# Questions about a minibinder for a Clp R domain-containing protein

The target is a Clp R domain-containing protein from Actinomycetes.

Target sequence: MFGLDKSPFAVAVKAAMDEARQRGDRRMGTEHLLLGLLRDPSGPPARALGVDARTARAALASLDRAALRAIGLDPGDTPPGGTRKHPPIPGTALTSGARAVINQAVKATDRKSRDRTGPAALLRALLDQRHPDPAAALIDHLGLDRATVRTRLES

Starting binder sequence: MTLYEVVLEDPDIPEEFKELIRDIYERKSPEERKQFDESALYRLLKFYSEKIQDRVLEKYREANQ

Computed backbone of the complex, before any changes:
Amino acid sequence: MFGLDKSPFAVAVKAAMDEARQRGDRRMGTEHLLLGLLRDPSGPPARALGVDARTARAALASLDRAALRAIGLDPGDTPPGGTRKHPPIPGTALTSGARAVINQAVKATDRKSRDRTGPAALLRALLDQRHPDPAAALIDHLGLDRATVRTRLES
Amino acid sequence: MTLYEVVLEDPDIPEEFKELIRDIYERKSPEERKQFDESALYRLLKFYSEKIQDRVLEKYREANQ
């Protein structure tokens, strides 16, 4: 299903899966979809967000560290999970939130135009997410204003 | 209904984990509890069990429709 063609939509989803793999996460979630969109810095989602992938990755790692410190753990500069074995992520290993966001984006696009408009639709779906969604938390942690990002996306 | 309440009321979350979360929550001021609930608790479920994380999200959304 994912990563089998060169469309910008499929490229973004494949990039998100790779972000999850590089983090050692077992599944691809909404936070990884956001990172995947940022891998194309010239694409409409990255331009609308106005942050680079490196900054967003650091913000996500900071959220992990803050959560662990809240329960009395000190992970240092490395996120936890370095002792787990992570099998290859299969093409269907999605969180329920990621499935919902992808489905929303697909429904918001016409099949003939999905390759062109799909990445923007993914970002719109991510911006609709609320607490406790991981992408919503990441957007908030990056200090991004959803209304401003939506306006940029429409420009 | 807060995410904390959804977690504590879930019958499939082991009592050991609930006791950990309860202890942390009780040590926090009201503002710190809100921040923990909004930014940390859901993410911690990922490290415990991704299956339970998904179930908690579903129940949280149902409770706050």

All structures and all effects of sequence changes described here come from computational prediction, and none has been measured.

## 1. F47R/D54E

Is predicted binding to the target worse or better with F47R/D54E?

Worse. The binder trades an aromatic ring in helix 3 for a positive charge and lengthens an acidic side chain in helix 4. Neither this design nor the start can be placed reliably on the target, so contacts cannot explain the drop. The start remains the reference, the best design so far, on which the next change is made.

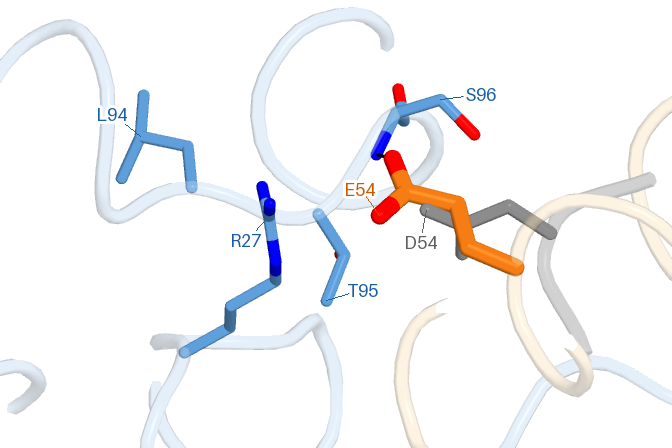
D54E is shown with target R27, L94, T95 and S96, the old side chain in gray, the new in orange and the target residues in blue. Each close-up shows one of several predicted models, with close polar atoms joined by dashes; only those that persist from model to model count as bonds in the text.

## 2. Q35F/E50P

Would the Q35F/E50P design be expected to bind better or worse than the reference?

Far better, and the binder now adopts a definite position. Its F35, in helix 3, lies against target A66, while its P50, in helix 4, rests on target R27 and hydrogen-bonds to it through the backbone. The ring may cover a nonpolar patch and the proline may steady the backbone, but their contributions cannot be separated. This design becomes the reference.

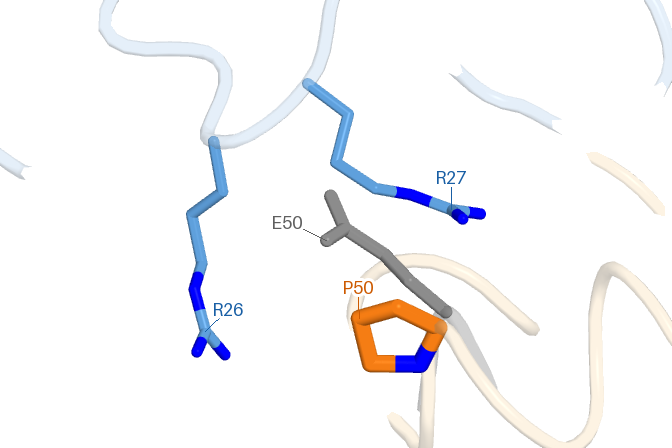
E50P is shown with target R26 and R27.

## 3. L3H

Is the L3H design predicted to be worse at binding than the reference?

Yes, far worse. Binder L3, in helix 1, sits against target P132, and with histidine there the complex has no dependable arrangement. A polar ring is probably a poor substitute for leucine beside the nonpolar proline, though it could also disturb the binder's own fold.

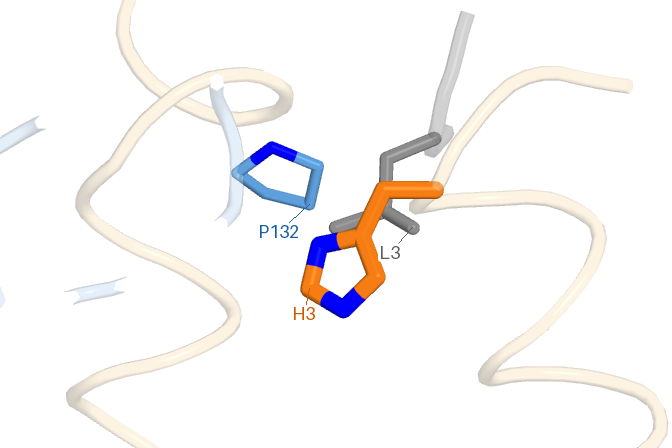
L3H is shown with target P132.

## 4. L44F/L57V

Is L44F/L57V likely to make the binder stickier toward the target?

No, it is predicted to be much less sticky. Binder L44, in helix 3, nestles among target A67, L68 and I71, whereas phenylalanine reaches only I71. In helix 4, valine loses leucine's contact with target P132. The salt bridge from binder K46 to target D64 also goes as neighbouring contacts rearrange, suggesting that the ring may fit poorly against the target helix.

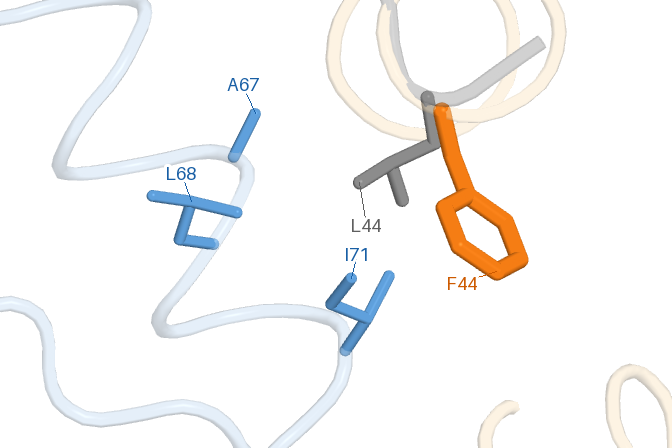
L44F is shown with target A67, L68 and I71.

## 5. E38G/R43N

Is it true that E38G/R43N would leave predicted binding unaffected?

No, it would drop sharply. Both changes fall in binder helix 3, where E38 touches target H131 and makes a backbone hydrogen bond to it. Binder R43 lies along target L63, D64 and A67, forming a salt bridge with D64. The altered binder has no reliable placement. Asparagine lacks arginine's reach and charge, and glycine can loosen a helix, so either could be responsible.

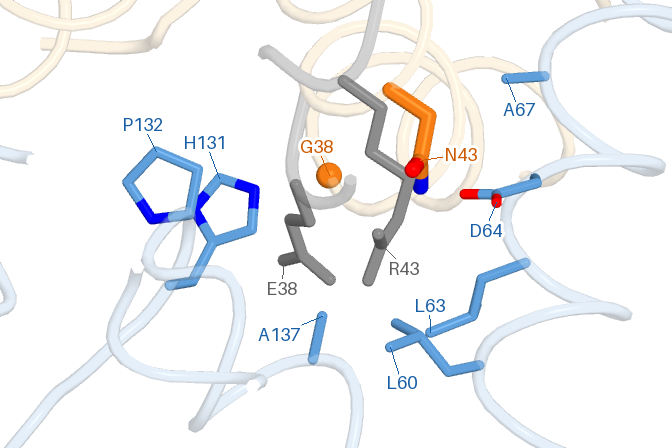
R43N and E38G are shown with target residues including L63, D64, A67 and H131.

## 6. I24A/Y60F

How does I24A/Y60F affect the computed thermodynamic favourability of binding?

It goes up. Both binder positions keep their partners: 24, in helix 2, still meets target I71, and 60, in helix 4, still meets target P132. Binder F47 gains contact with target D64, and binder R61 exchanges a hydrogen bond to target Q129 for bonds to the backbone of target R130 and H131. Trimming these side chains may let the binder settle differently. Both changes are carried forward.

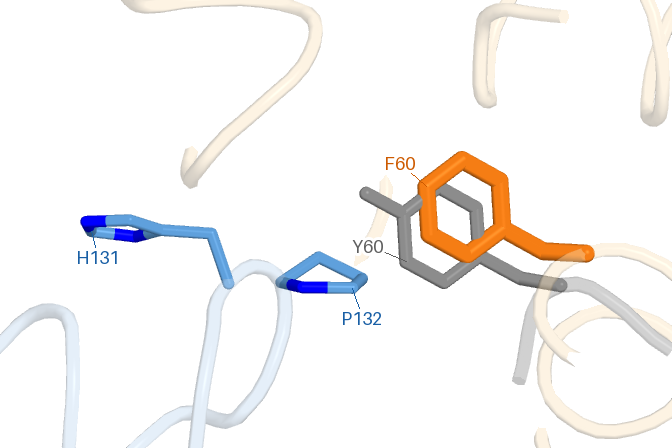
Y60F is shown with target H131 and P132.

## 7. S49P

Is modelled binding worse or better with S49P?

Better. Binder S49, in the loop before helix 4, has no lasting target contact, and proline only grazes target R26. Farther away, binder P14, E16 and F17 gain contacts with target G81, P80 and P79 respectively, although others are lost, including binder P50's backbone hydrogen bond to target R27. A stiffer loop may help present the binder to that stretch of the target. This design becomes the reference.

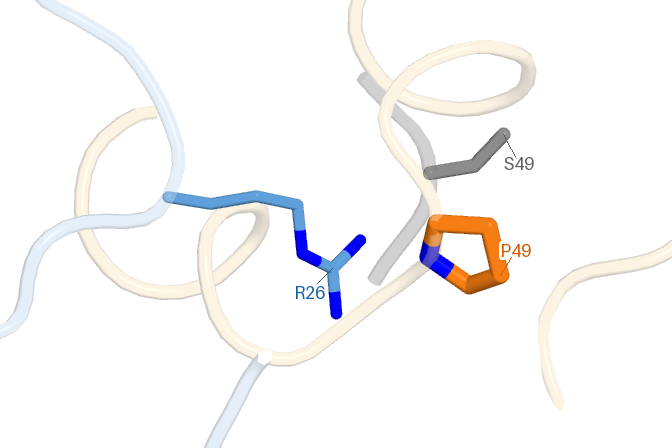
S49P is shown with target R26.

## 8. L57V

Would the L57V design be expected to bind better or worse than the reference?

Neither; about the same. Binder L57 leans on target P132, which the shorter valine hardly reaches, so this contact appears dispensable. That points to L44F as the likelier cause of the drop in design 4, although the reference has changed since then. L57V is not kept.

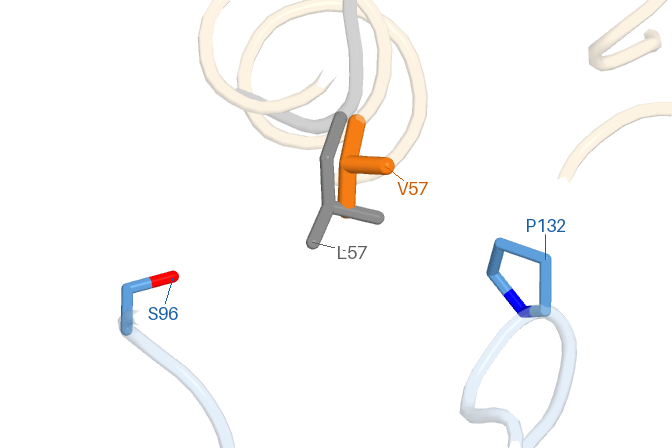
L57V is shown with target S96 and P132.

## 9. E16F/K46T

Is the E16F/K46T design predicted to be worse at binding than the reference?

Yes, it is worse. In binder helix 2, phenylalanine loses the contact E16 makes with target P80. In helix 3, threonine gives up K46's salt bridge with target E31 and merely brushes target R26 and R84. Binder R43 picks up the pairing with E31, but binder P14, F17 and L20 lose contacts along target P79 to G81. Loosening from that loop may explain the decline.

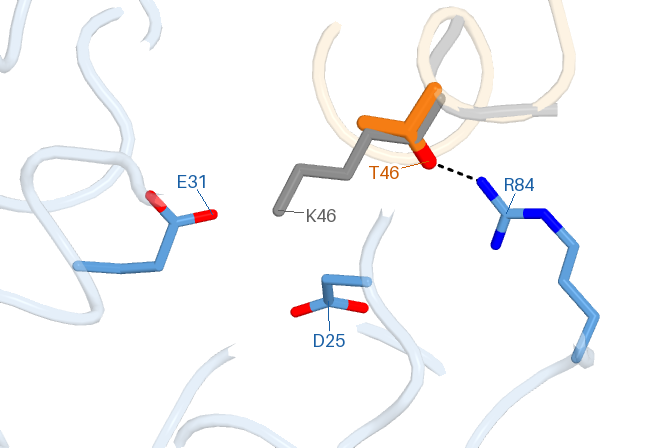
K46T is shown with target D25, E31 and R84.

## 10. E38L/D54W

Is E38L/D54W likely to make the binder stickier?

No, it is expected to be far less sticky. In the reference, binder E38 touches target H131 and binder D54 forms a salt bridge with target R27. With both acids replaced by hydrophobic residues, the binder's position becomes uncertain. Losing the charge pair and accommodating a bulky tryptophan are plausible costs, but neither change is tested alone.

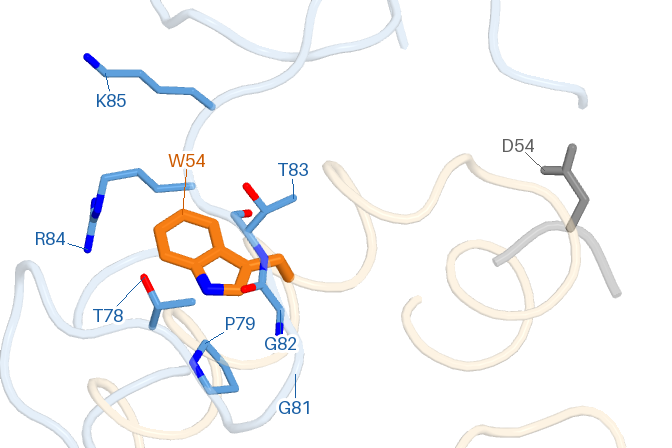
D54W is laid onto the reference's pose, with target residues including T78, P79, T83 and R84.

## 11. R43E/F60M

Is it true that R43E/F60M would leave computed binding unaffected?

No, it would fall steeply. Glutamate at binder position 43 still touches target L63 and A67, but puts a negative charge beside target D64, where arginine makes a salt bridge. Methionine at 60 keeps the contact with target P132, while binder Y42 and L57 lose theirs. Charge repulsion is the most natural explanation, although F60M may contribute.

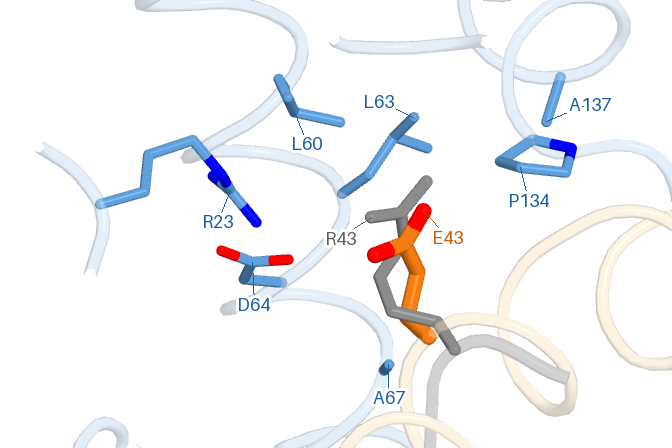
R43E is shown with target residues including R23, L63, D64 and A67.

## 12. L57T

How does L57T affect the predicted thermodynamic favourability of binding?

It is essentially unaffected. The small, polar threonine in binder helix 4 does not maintain leucine's contact with target P132. As with valine, withdrawing from that proline seems to cost little at this position. The reference stays as it is.

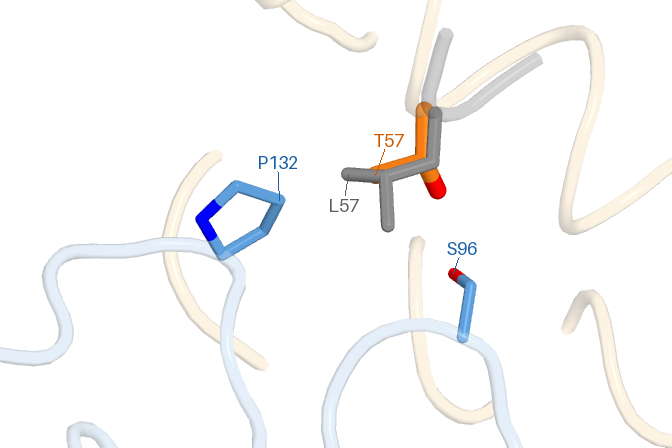
L57T is shown with target S96 and P132.

## 13. P14S/L57H

Is predicted binding worse or better with P14S/L57H?

Neither; it is about the same. Binder loop residue P14 rests on target G81, whereas serine hydrogen-bonds to the backbone of target P80. Histidine at 57 loses the contact with target P132, and binder Q53 loses its hydrogen bond to target R27. The new bond may offset these losses, or all may be minor. Neither change is kept.

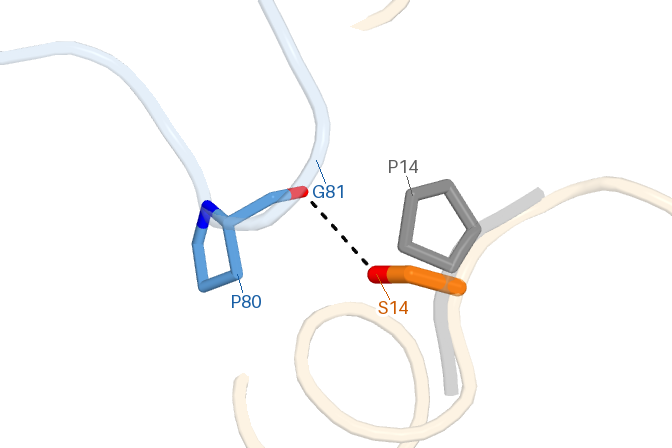
P14S is shown with target P80 and G81.

## 14. P50D/F60Y

Would the P50D/F60Y design be expected to bind better or worse than the reference?

About the same. Binder P50 lies against target R26 and R27, and aspartate forms salt bridges with both. Tyrosine at 60 still meets target P132, though binder Y42 no longer does. The new charge pairs may only make up for lost proline rigidity or the restored tyrosine, since exposed salt bridges often yield little net gain. The reference is retained.

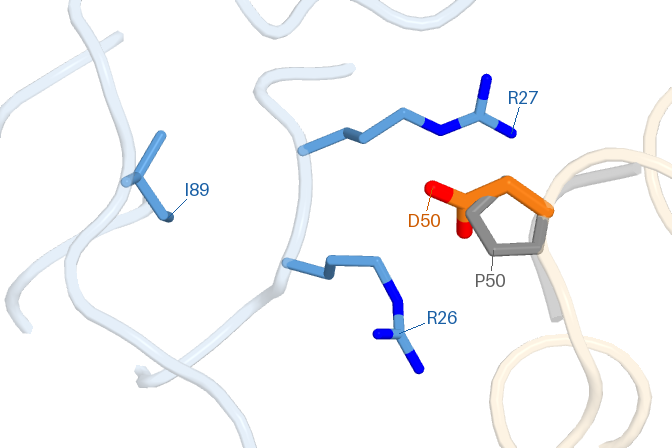
P50D is shown with target R26, R27 and I89.

## 15. L20Y/D54I

Is the L20Y/D54I design modelled as worse at binding than the reference?

Yes, it is worse. Tyrosine in binder helix 2 keeps L20's contacts with target I71 and P80 and adds target L73, but binder I21 loses touch with I71. Isoleucine at 54 lies against target R27 without aspartate's salt bridge. The added nonpolar contact may not repay the missing charge pair, or the tyrosine may crowd its neighbours.

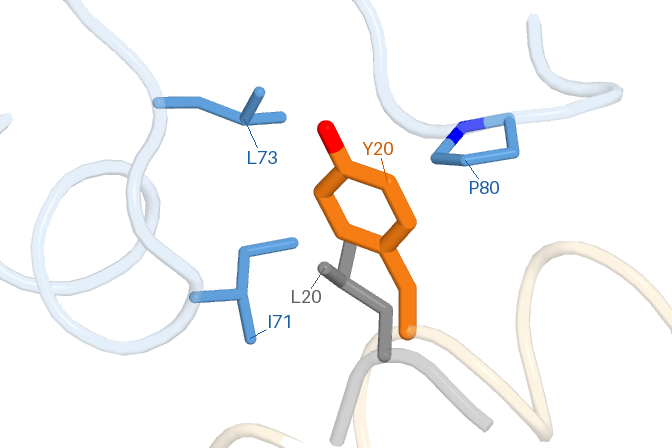
L20Y is shown with target I71, L73 and P80.

## 16. D37G

Is D37G likely to make the binder stickier toward the target?

No, it is predicted to be much less sticky. Binder D37 only skims target P132, and glycine makes no consistent contact, a difference too small to explain the result. However, binder F35 also comes away from target L63 and A66, and binder Q53 loses its hydrogen bond to target R27. Glycine's flexibility probably unsettles helix 3, which carries much of the interface.

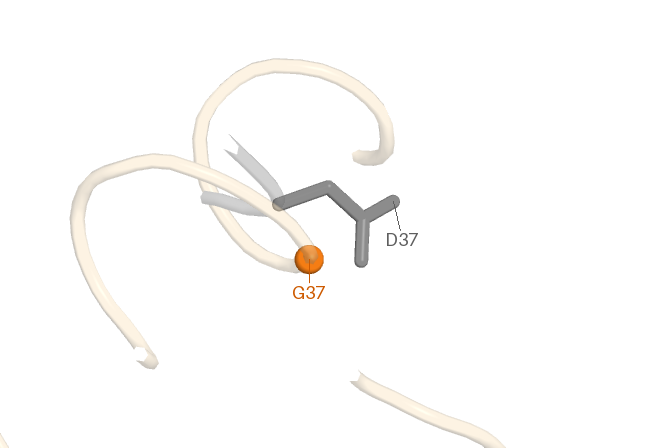
D37G is shown, with no target residue close enough to draw.

## 17. D37L

Is it true that D37L would leave predicted binding unaffected?

Yes, essentially unaffected. Like aspartate, leucine only skims target P132, and binder I21 loses contact with target I71 at no evident cost. Beside the glycine result, this suggests that position 37 needs a side chain to support the helix, while its charge matters little. The change is not kept.

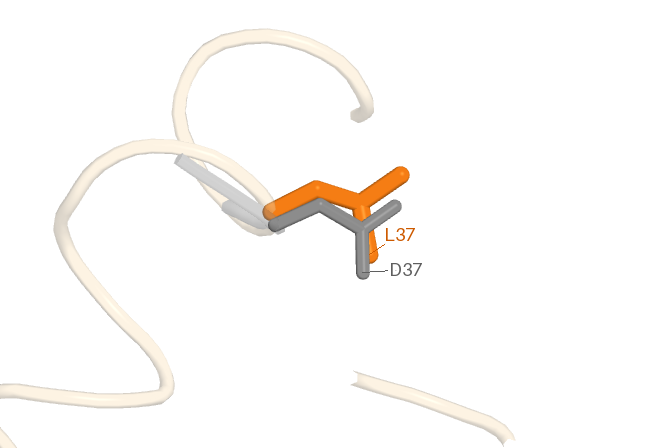
D37L is shown, with no target residue near enough to appear.

## 18. L3S/F36K

How does L3S/F36K affect the computed thermodynamic favourability of binding?

It goes down a long way. In the reference, binder L3 meets target P132, and binder F36, in helix 3, covers target A70 and I71. With serine and lysine in their places, no clear binding arrangement emerges. Both put polar groups at nonpolar contacts. Design 3 shows that position 3 is sensitive by itself, so the share due to F36K is unknown.

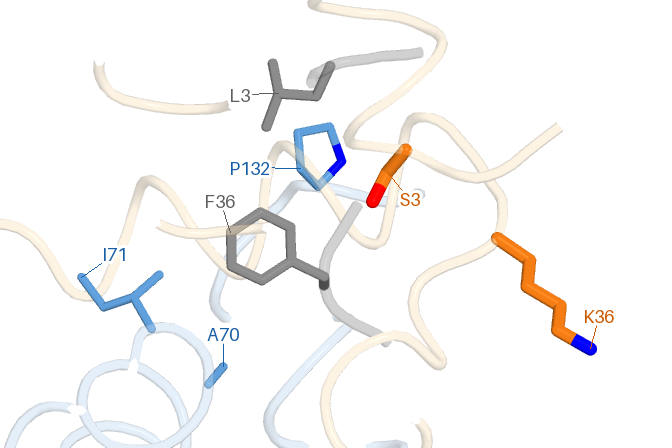
F36K and L3S are laid onto the reference's pose, with target A70, I71 and P132.

## 19. A40V/Q53W

Is predicted binding worse or better with A40V/Q53W?

Far worse. Binder A40, in helix 3, sits against target A67, and valine also reaches target A70. In helix 4, tryptophan touches target R27 but lacks Q53's hydrogen bond to it. Contacts grow around target P79 and P80, while binder P14, I21 and K28 lose their packing against target G81, I71 and A70 respectively. Extra bulk at either position may shift a closely fitted interface.

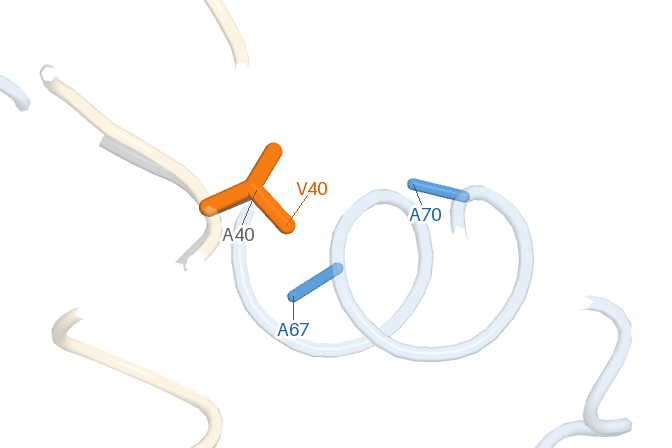
A40V is shown with target A67 and A70.

## Which design ranks highest, and what does this target want?

Design 7 ranks highest, carrying I24A/Q35F/S49P/E50P/Y60F relative to the start. It is predicted to bind far better than the start, with a well-defined interface.

Its sequence: MTLYEVVLEDPDIPEEFKELIRDAYERKSPEERKFFDESALYRLLKFYPPKIQDRVLEKFREANQ

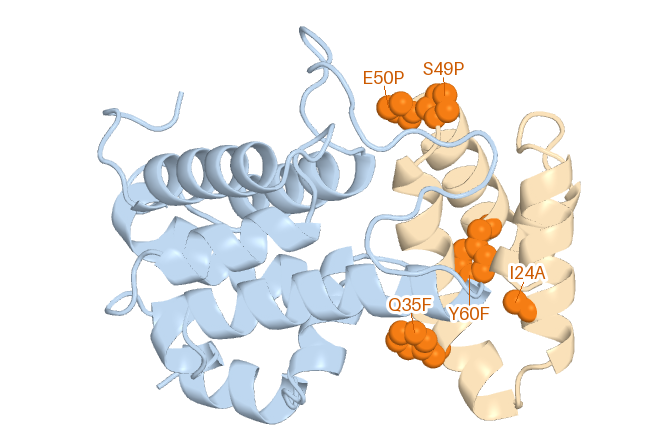
The whole complex is shown with the target in pale blue, the binder in pale orange and the side chains that differ from the start as orange spheres.

The predictions favor a close, mostly nonpolar fit between binder helix 3 and the target helix spanning L63 to I71. On the binder, that means phenylalanines at 35 and 36, a small residue at 40 and leucine at 44. They also favor complementary charges: binder R43 with target D64, binder K46 with target E31, and binder D54 with target R27. These preferences come from paired changes, so each is tentative.

Around this core, the favored binder has leucine at 3 against target P132 and proline at 49, both supported by single changes. Its P14, E16, F17 and L20 line the target loop from P79 to G81, and an aromatic ring at 60 meets target P132. Binder position 57 tolerates varied side chains, and 37 accepts aspartate or leucine.

The predictions argue against glycine in helix 3, polar residues at binder position 3, a negative charge facing target D64, and extra bulk where the helices already meet closely.